Scientist: The target is a MerR family transcriptional regulator from Actinomycetes, possibly one domain of it: MTPPNETRTGSDEMTIGELAARFGLATHVLRHWEAVGLLTPARRVSGRRRYDRRHLADVAIILLGKECGLSLEQLRLLATRGGDRAERHALLERHRTALRERIAAATETWTGGEAPEES

The starting binder is a 69-residue minibinder: DEEDEEEERRWRALLAPRRSFRAQMEELMREAEAELRRSRSVGPLIAALIGQLRLMVANVENLLDFFDQ

The two are predicted to dock like this:
């Protein structure tokens, strides 16, 4: 009558170790991301963090966003579940514009040093 | 299930270009270092910066595409 050990396998929940392993990350990276507000577990079970399948996308977004040069505040906005789609788009478009401006400035410095008449 | 497998494909596709981008950056840096040894010019380092910024733009565009799906 008493059911066996309560192990539920019908959900796609992951431990911190399983999530980190999917991306080749150390678990302390995910703990750090939680501490700085980038990643929030779905719940805790007996003090242990649990993540769901949407966290896979969140980790991928954080990794790529860091490689885009986004600030911590920008990463938080990008990775927030239920966030405004238009706000994420505007953030990314503004960042793309800023990067393109840096490219133009660096291009001018390069050509200006070799061709002072043209920027 | 089928929805779960499609979700995994989406986020894997987001990260798939990273290896190619990293390889491109490493090549740019090697070329810049070689040119610096030959010419003692900072131009190749500025070119590598421009290359890095362009790869960052590509990453932003991949994020935009991801959120548009």
């Amino acid at each position: 009558m008493t059911p066996p050990n309560e192990t539920r396998t019908g959900s796609d929940e992951m431990t911190i170790g399983e999530l980190a392993a999917r991306f080749g990350l150390a678990t302390h990276v995910l703990r750090h991301w939680e501490a700085v507000g980038l990643l929030t577990p779905a719940r805790r079970v007996s003090g242990r963090r649990r993540y769901d399948r949407r966290h896979l996308a969140d980790v991928a977004i954080i990794l790529l966003g860091k490689e885009c040069g986004l600030s911590l505040e920008q990463l938080r906005l990008l990775a927030t579940r239920g966030g405004d789609r238009a706000e994420r788009h505007a953030l990314l478009e503004r960042h793309r514009t800023a990067l393109r401006e840096r490219i133009a400035a660096a291009t001018e410095t390069w050509t200006g040093g070799e061709a002072p008449e043209e920027s | 299930d089928e929805e779960d497998e499609e979700e995994e494909r989406r986020w894997r596709a987001l990260l798939a270009p990273r290896r190619s981008f990293r390889a491109q950056m490493e090549e740019l840096m090697r070329e810049a270092e070689a040119e610096l040894r030959r010419s003692r010019s900072v131009g190749p380092l500025i070119a590598a910066l421009i290359g890095q910024l362009r790869l960052m733009v590509a990453n932003v565009e991949n994020l935009l595409d991801f959120f548009d799906q």

Where do they meet?

Colleague: Binder helix 1 covers target Phe23, Leu56, Ala57, Ala60 and Leu64, with salt bridges to Arg22, Arg53 and Glu67. Helix 2 follows a largely hydrophobic stretch from target Ile61 and Cys68 past Leu92 and Leu99 to Trp110. Every structure and outcome here is computed, not measured in a laboratory.

Scientist: Is Glu8→Arg + Leu15→His in the binder expected to increase affinity?

Colleague: No, a large decrease is expected, with no reliable pose. Glu8 pairs with target Arg22 and Arg53, which would probably repel arginine. Histidine also brings polarity to Leu15's hydrophobic seat on target Phe23, Ala60 and Leu64. Either could be responsible.

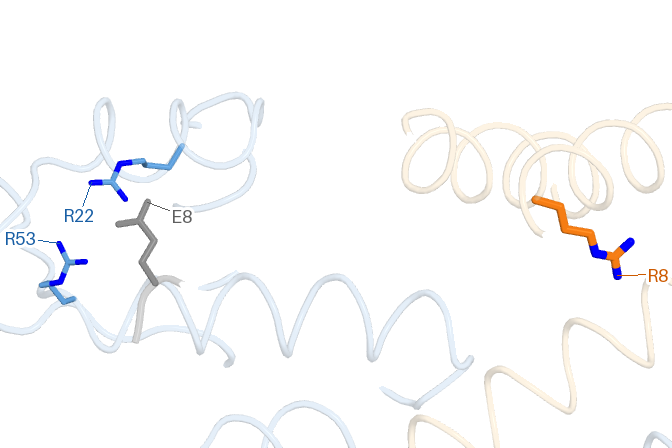
Glu8→Arg, overlaid on the earlier pose near target Arg22 and Arg53, with the old side chain gray, the new orange and target residues blue. In every panel, a dashed line is a polar contact in that particular model; the text counts only contacts that most of the models share.

Scientist: After Trp11→Thr + Leu63→Phe, does the binder attach better?

Colleague: No, it is predicted to attach far less well, and its placement is uncertain. Threonine offers little to replace Trp11's packing on target Phe23, Leu56, Ala57 and Ala60. Phenylalanine may crowd the space that binder Leu63 fills against target Ile61, Leu64 and Leu92.

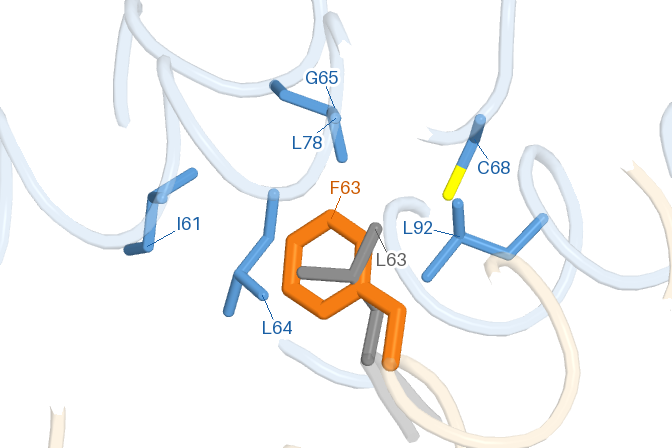
Leu63→Phe among target Ile61, Leu64 and Leu92.

Scientist: What is the expected effect of Glu7→Asn + Phe66→Met?

Colleague: It is expected to diminish binding. Phe66 rests on target Ile61, which methionine only grazes, so the flat ring may cover that surface better. Position 7 loses a marginal contact with target Ala57, and binder Leu14 leaves target Ala60.

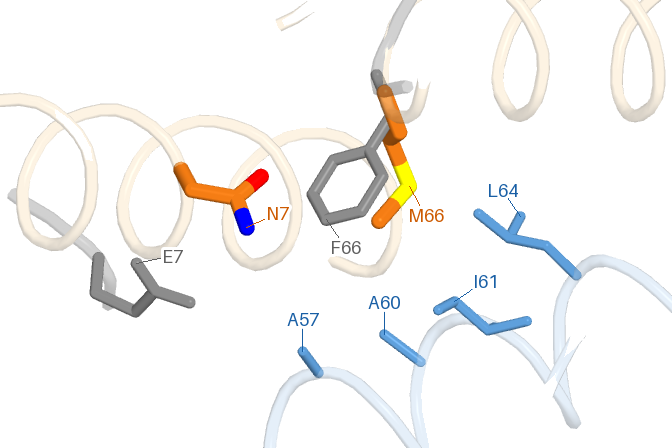
Phe66→Met and Glu7→Asn near target Ala57 and Ile61.

Scientist: Would you expect Trp11→Arg + Gly43→Ala to help engagement?

Colleague: No, it should hinder it severely, and no dependable pose emerges. Gly43 only brushes target Trp110, so I suspect the arginine, which brings charge to a hydrophobic patch near target Arg22.

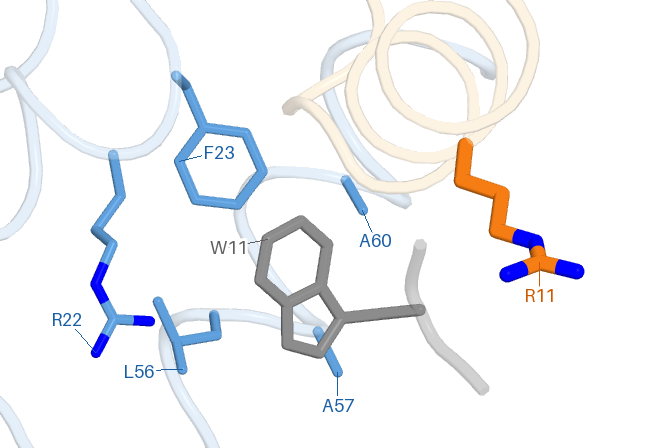
Trp11→Arg, overlaid on the earlier pose near target Arg22, Phe23 and Leu56.

Scientist: Does binding rise after Asp4→Glu + Arg18→Asn?

Colleague: No, predicted binding stays flat. Glutamate preserves the salt bridge to target Arg53. Asparagine still touches target Leu64 but gives up Arg18's bridge to Glu67, which seems dispensable in this variant.

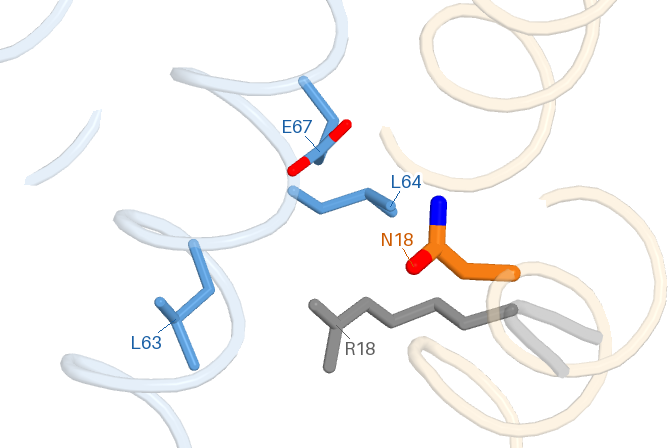
Arg18→Asn beside target Leu64 and Glu67.

Scientist: Is Met29→Arg + Leu63→Ile expected to increase affinity?

Colleague: No change is expected. Position 29 has no lasting target contact either way. Isoleucine loses target Ile61 but keeps Leu64 and Leu92, suggesting that a similarly sized aliphatic side chain fits.

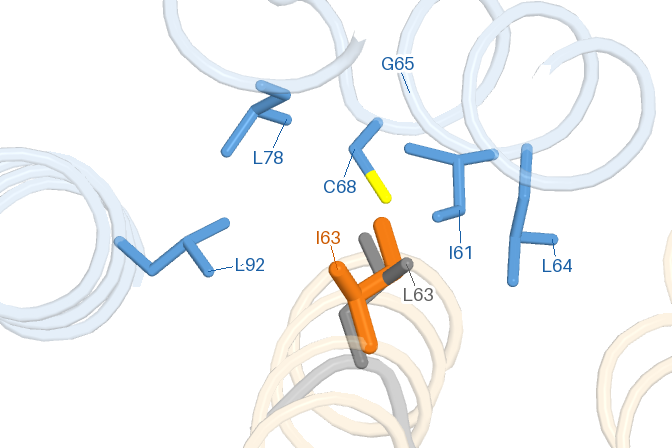
Leu63→Ile among target Ile61, Leu64 and Leu92.

Scientist: Does the binder attach better with Glu7→Asp + Asp68→Asn?

Colleague: No, about as before, by prediction. Position 7 loses its faint touch on target Ala57. Neutral Asn68 gives up the salt bridge to target Arg85 but still hydrogen-bonds to His89, so that charge appears optional.

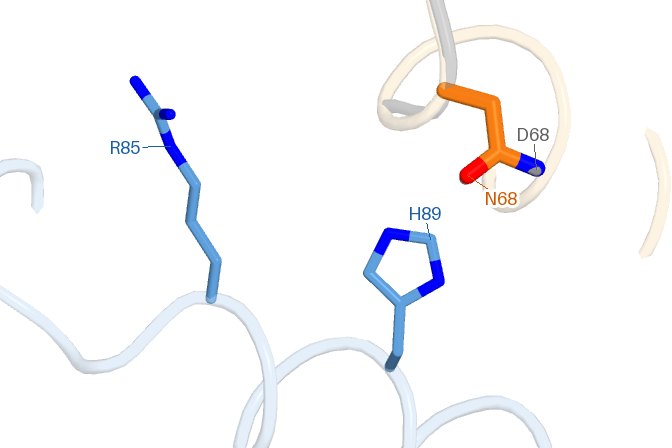
Asp68→Asn beside target Arg85 and His89.

Scientist: What effect is expected from Trp11→Arg + Arg18→Gln?

Colleague: It is expected to diminish binding sharply, leaving no trustworthy pose. Arginine again lands on Trp11's hydrophobic patch, while glutamine cannot form a salt bridge to target Glu67. Their separate effects are unknown.

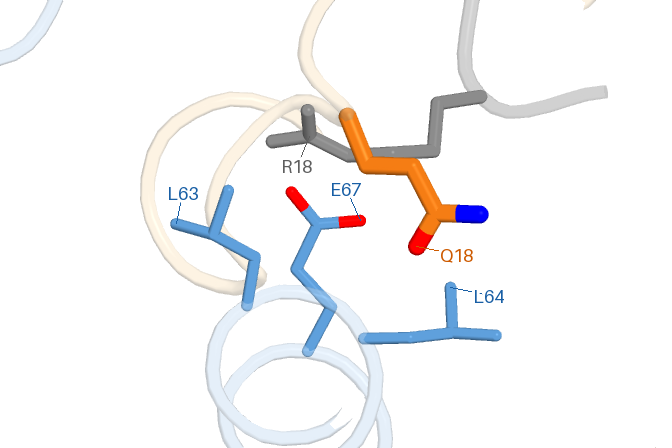
Arg18→Gln, overlaid on the earlier pose near target Leu63, Leu64 and Glu67.

Scientist: Would Leu63→His + Asp68→Val help the binder engage?

Colleague: No, it should hinder engagement. Histidine retains target Leu64 but loses Ile61 and Leu92, perhaps because a polar ring suits them poorly. Valine trades aspartate's polar contacts for packing on target Arg88 and His89 and a backbone hydrogen bond to Arg88. Binder Glu8 also loses target Arg53, though Glu7 picks it up.

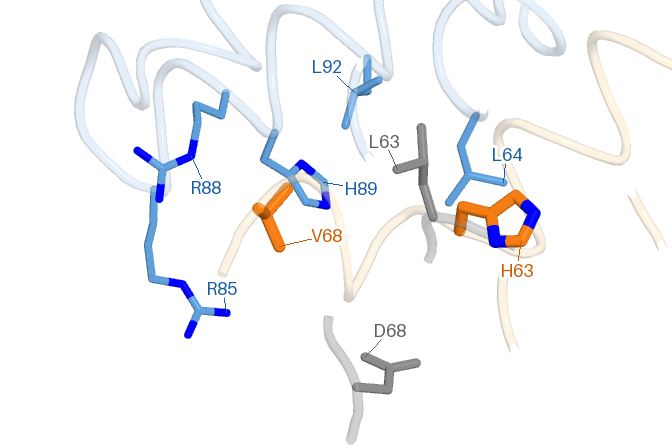
Asp68→Val and Leu63→His near target Leu64, Arg88, His89 and Leu92, with the old binder overlaid on the new pose.

Scientist: Does binding rise with Leu64→Trp + Phe67→Leu in the binder?

Colleague: No, predicted binding falls steeply. Tryptophan keeps target His89, Leu92 and Arg96 and adds Glu93, but the smaller Leu67 no longer reaches target Leu78 or Leu92. Lost hydrophobic packing may outweigh the added contact, or tryptophan may be too bulky.

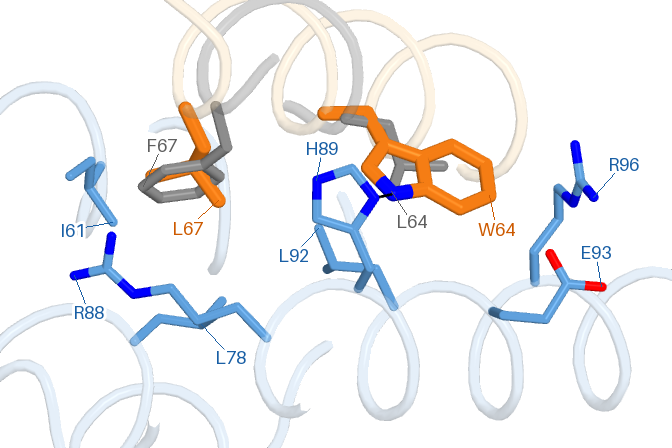
Phe67→Leu and Leu64→Trp near target Leu78, His89, Leu92 and Glu93.

Scientist: Should Trp11→Val + Asp68→Thr increase affinity?

Colleague: No change is expected, so the starting design remains the current lead. Valine keeps only target Leu56 and Ala57, while threonine loses Arg85 and hardly meets His89. A small nonpolar side chain apparently suffices at position 11. Binder Arg12 also moves away from like-charged target Arg22, which may compensate.

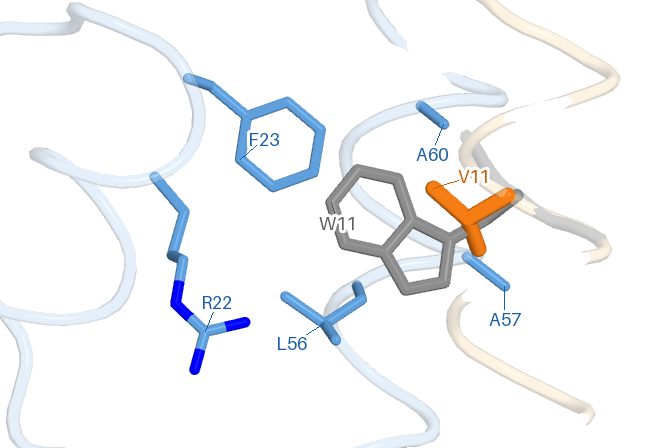
Trp11→Val near target Phe23, Leu56, Ala57 and Ala60.

Scientist: After Trp11→Ile + Asn59→Gln, does the binder attach better?

Colleague: Yes, it is predicted to attach better, and this becomes the current lead. Isoleucine sits on target Leu56 and Ala57, and glutamine keeps asparagine's contact with target Leu64. Binder Phe21 gains target Glu67, and the Arg12 repulsion again disappears. These contacts resemble the valine variant's, so they don't fully explain the gain or say which substitution supplies it.

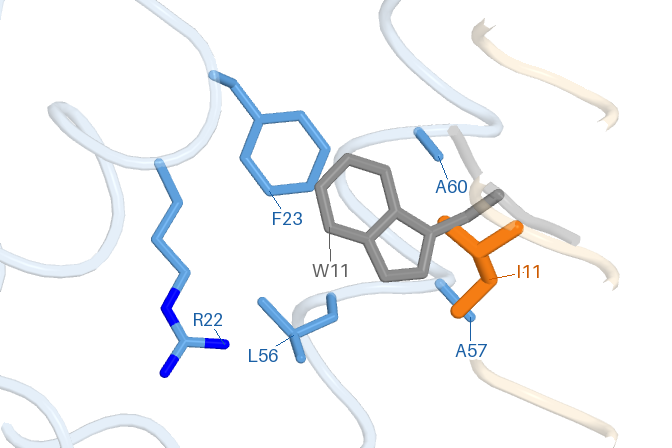
Trp11→Ile near target Phe23, Leu56, Ala57 and Ala60.

Scientist: On that lead, what is the expected effect of Leu15→Trp + Val60→Phe?

Colleague: It is expected to diminish binding greatly, with no credible pose. Leu15 fits against target Phe23 and Ala60, and Val60 against Cys68, Leu92 and Arg96. Large rings could overfill either site.

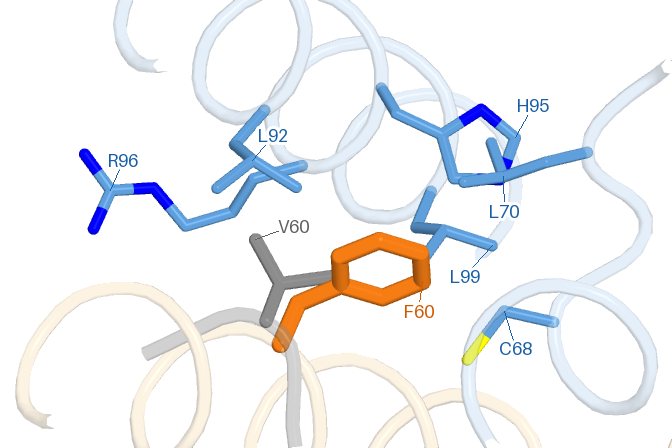
Val60→Phe among target Cys68, Leu92 and Arg96.

Scientist: Would you expect Gly43→Ala + Leu63→Ile to help engagement?

Colleague: Yes, it should help, and this variant becomes the current lead. Both positions keep their partners, with 43 skimming target Trp110 and 63 lying on Leu64 and Leu92. However, binder Gln59 gains a hydrogen bond to the target Leu64 backbone and packs on Cys68, while Leu15 regains target Leu64. Alanine may steady the helix, and isoleucine may adjust its seating. Leu63→Ile appeared earlier in a neutral pair, so its partner or the background may matter.

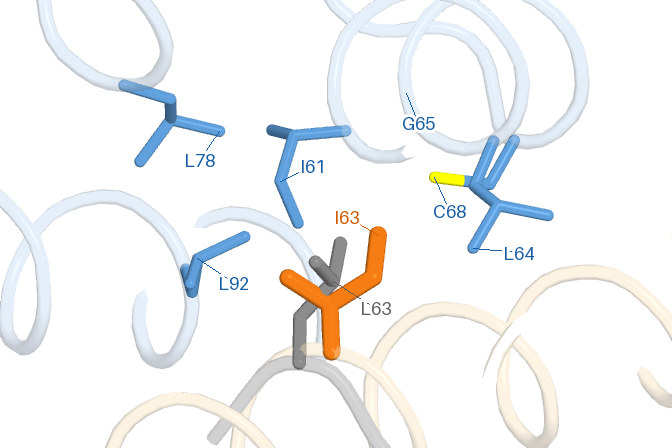
Leu63→Ile near target Leu64, Cys68 and Leu92.

Scientist: Does binding rise after Leu14→Val + Arg18→Gln?

Colleague: No, predicted binding drops heavily, and the pose is unresolved. The shorter valine may not reach target Leu64. Glutamine removes an arginine that lies across target Leu63 and Leu64 and pairs with Glu67.

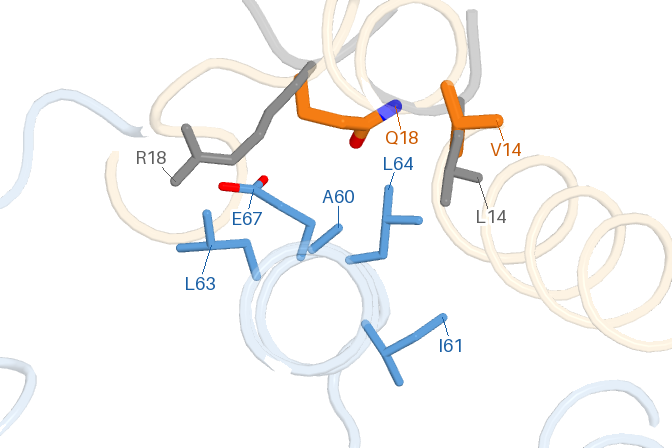
Arg18→Gln and Leu14→Val near target Leu63, Leu64 and Glu67.

Scientist: Is Arg18→Gln + Glu35→Gln expected to increase affinity?

Colleague: No, a large decrease is expected. Position 35 has no persistent target contact, which points toward position 18. Glutamine there loses target Leu63 and the Glu67 salt bridge, and binder Gln59 loses its hydrogen bonds to target Glu67 and the Leu64 backbone. Arg18 may support that network in this lead. Asparagine was tolerated in the starting background, though, so charge alone cannot explain every result.

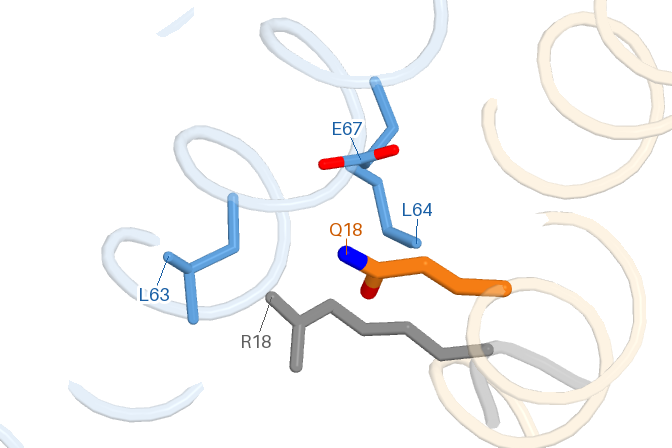
Arg18→Gln beside target Leu63, Leu64 and Glu67.

Scientist: Which design comes out best overall?

Colleague: The one carrying Trp11→Ile + Gly43→Ala + Asn59→Gln + Leu63→Ile. It has a confidently modelled interface and is predicted to bind far better than the start: DEEDEEEERRIRALLAPRRSFRAQMEELMREAEAELRRSRSVAPLIAALIGQLRLMVAQVENILDFFDQ

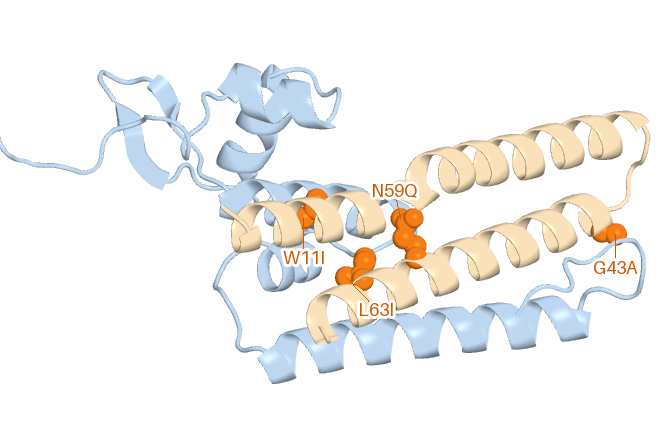
The final complex, with the target pale blue, the binder pale orange and side chains that differ from the start as orange spheres.

Scientist: So what does this target want from a binder?

Colleague: The predictions favor moderately sized aliphatic side chains along both helices: Ile11 on target Leu56 and Ala57, Leu14 and Leu15 around target Leu64, and Val60, Ile63 and binder Leu64 around target Leu92. They favor keeping Phe66 and Phe67 over target Ile61. Binder Ile46, Ile50, Leu53, Met56 and Val57 extend the packing between target Leu99 and Trp110, though none is varied here.

At the polar margins, they favor acidic residues at binder 4 and 8 facing target Arg53 and Arg22, with Arg18 and Gln59 beside target Glu67. Binder position 68 is more forgiving.

They disfavor variants with polar or charged side chains at binder 11, 15 or 63, bulky rings at 15, 60, 63 or 64, smaller residues at 14, 66 or 67, arginine at 8, or glutamine at 18. Because every variant pairs its substitutions, each preference remains an inference.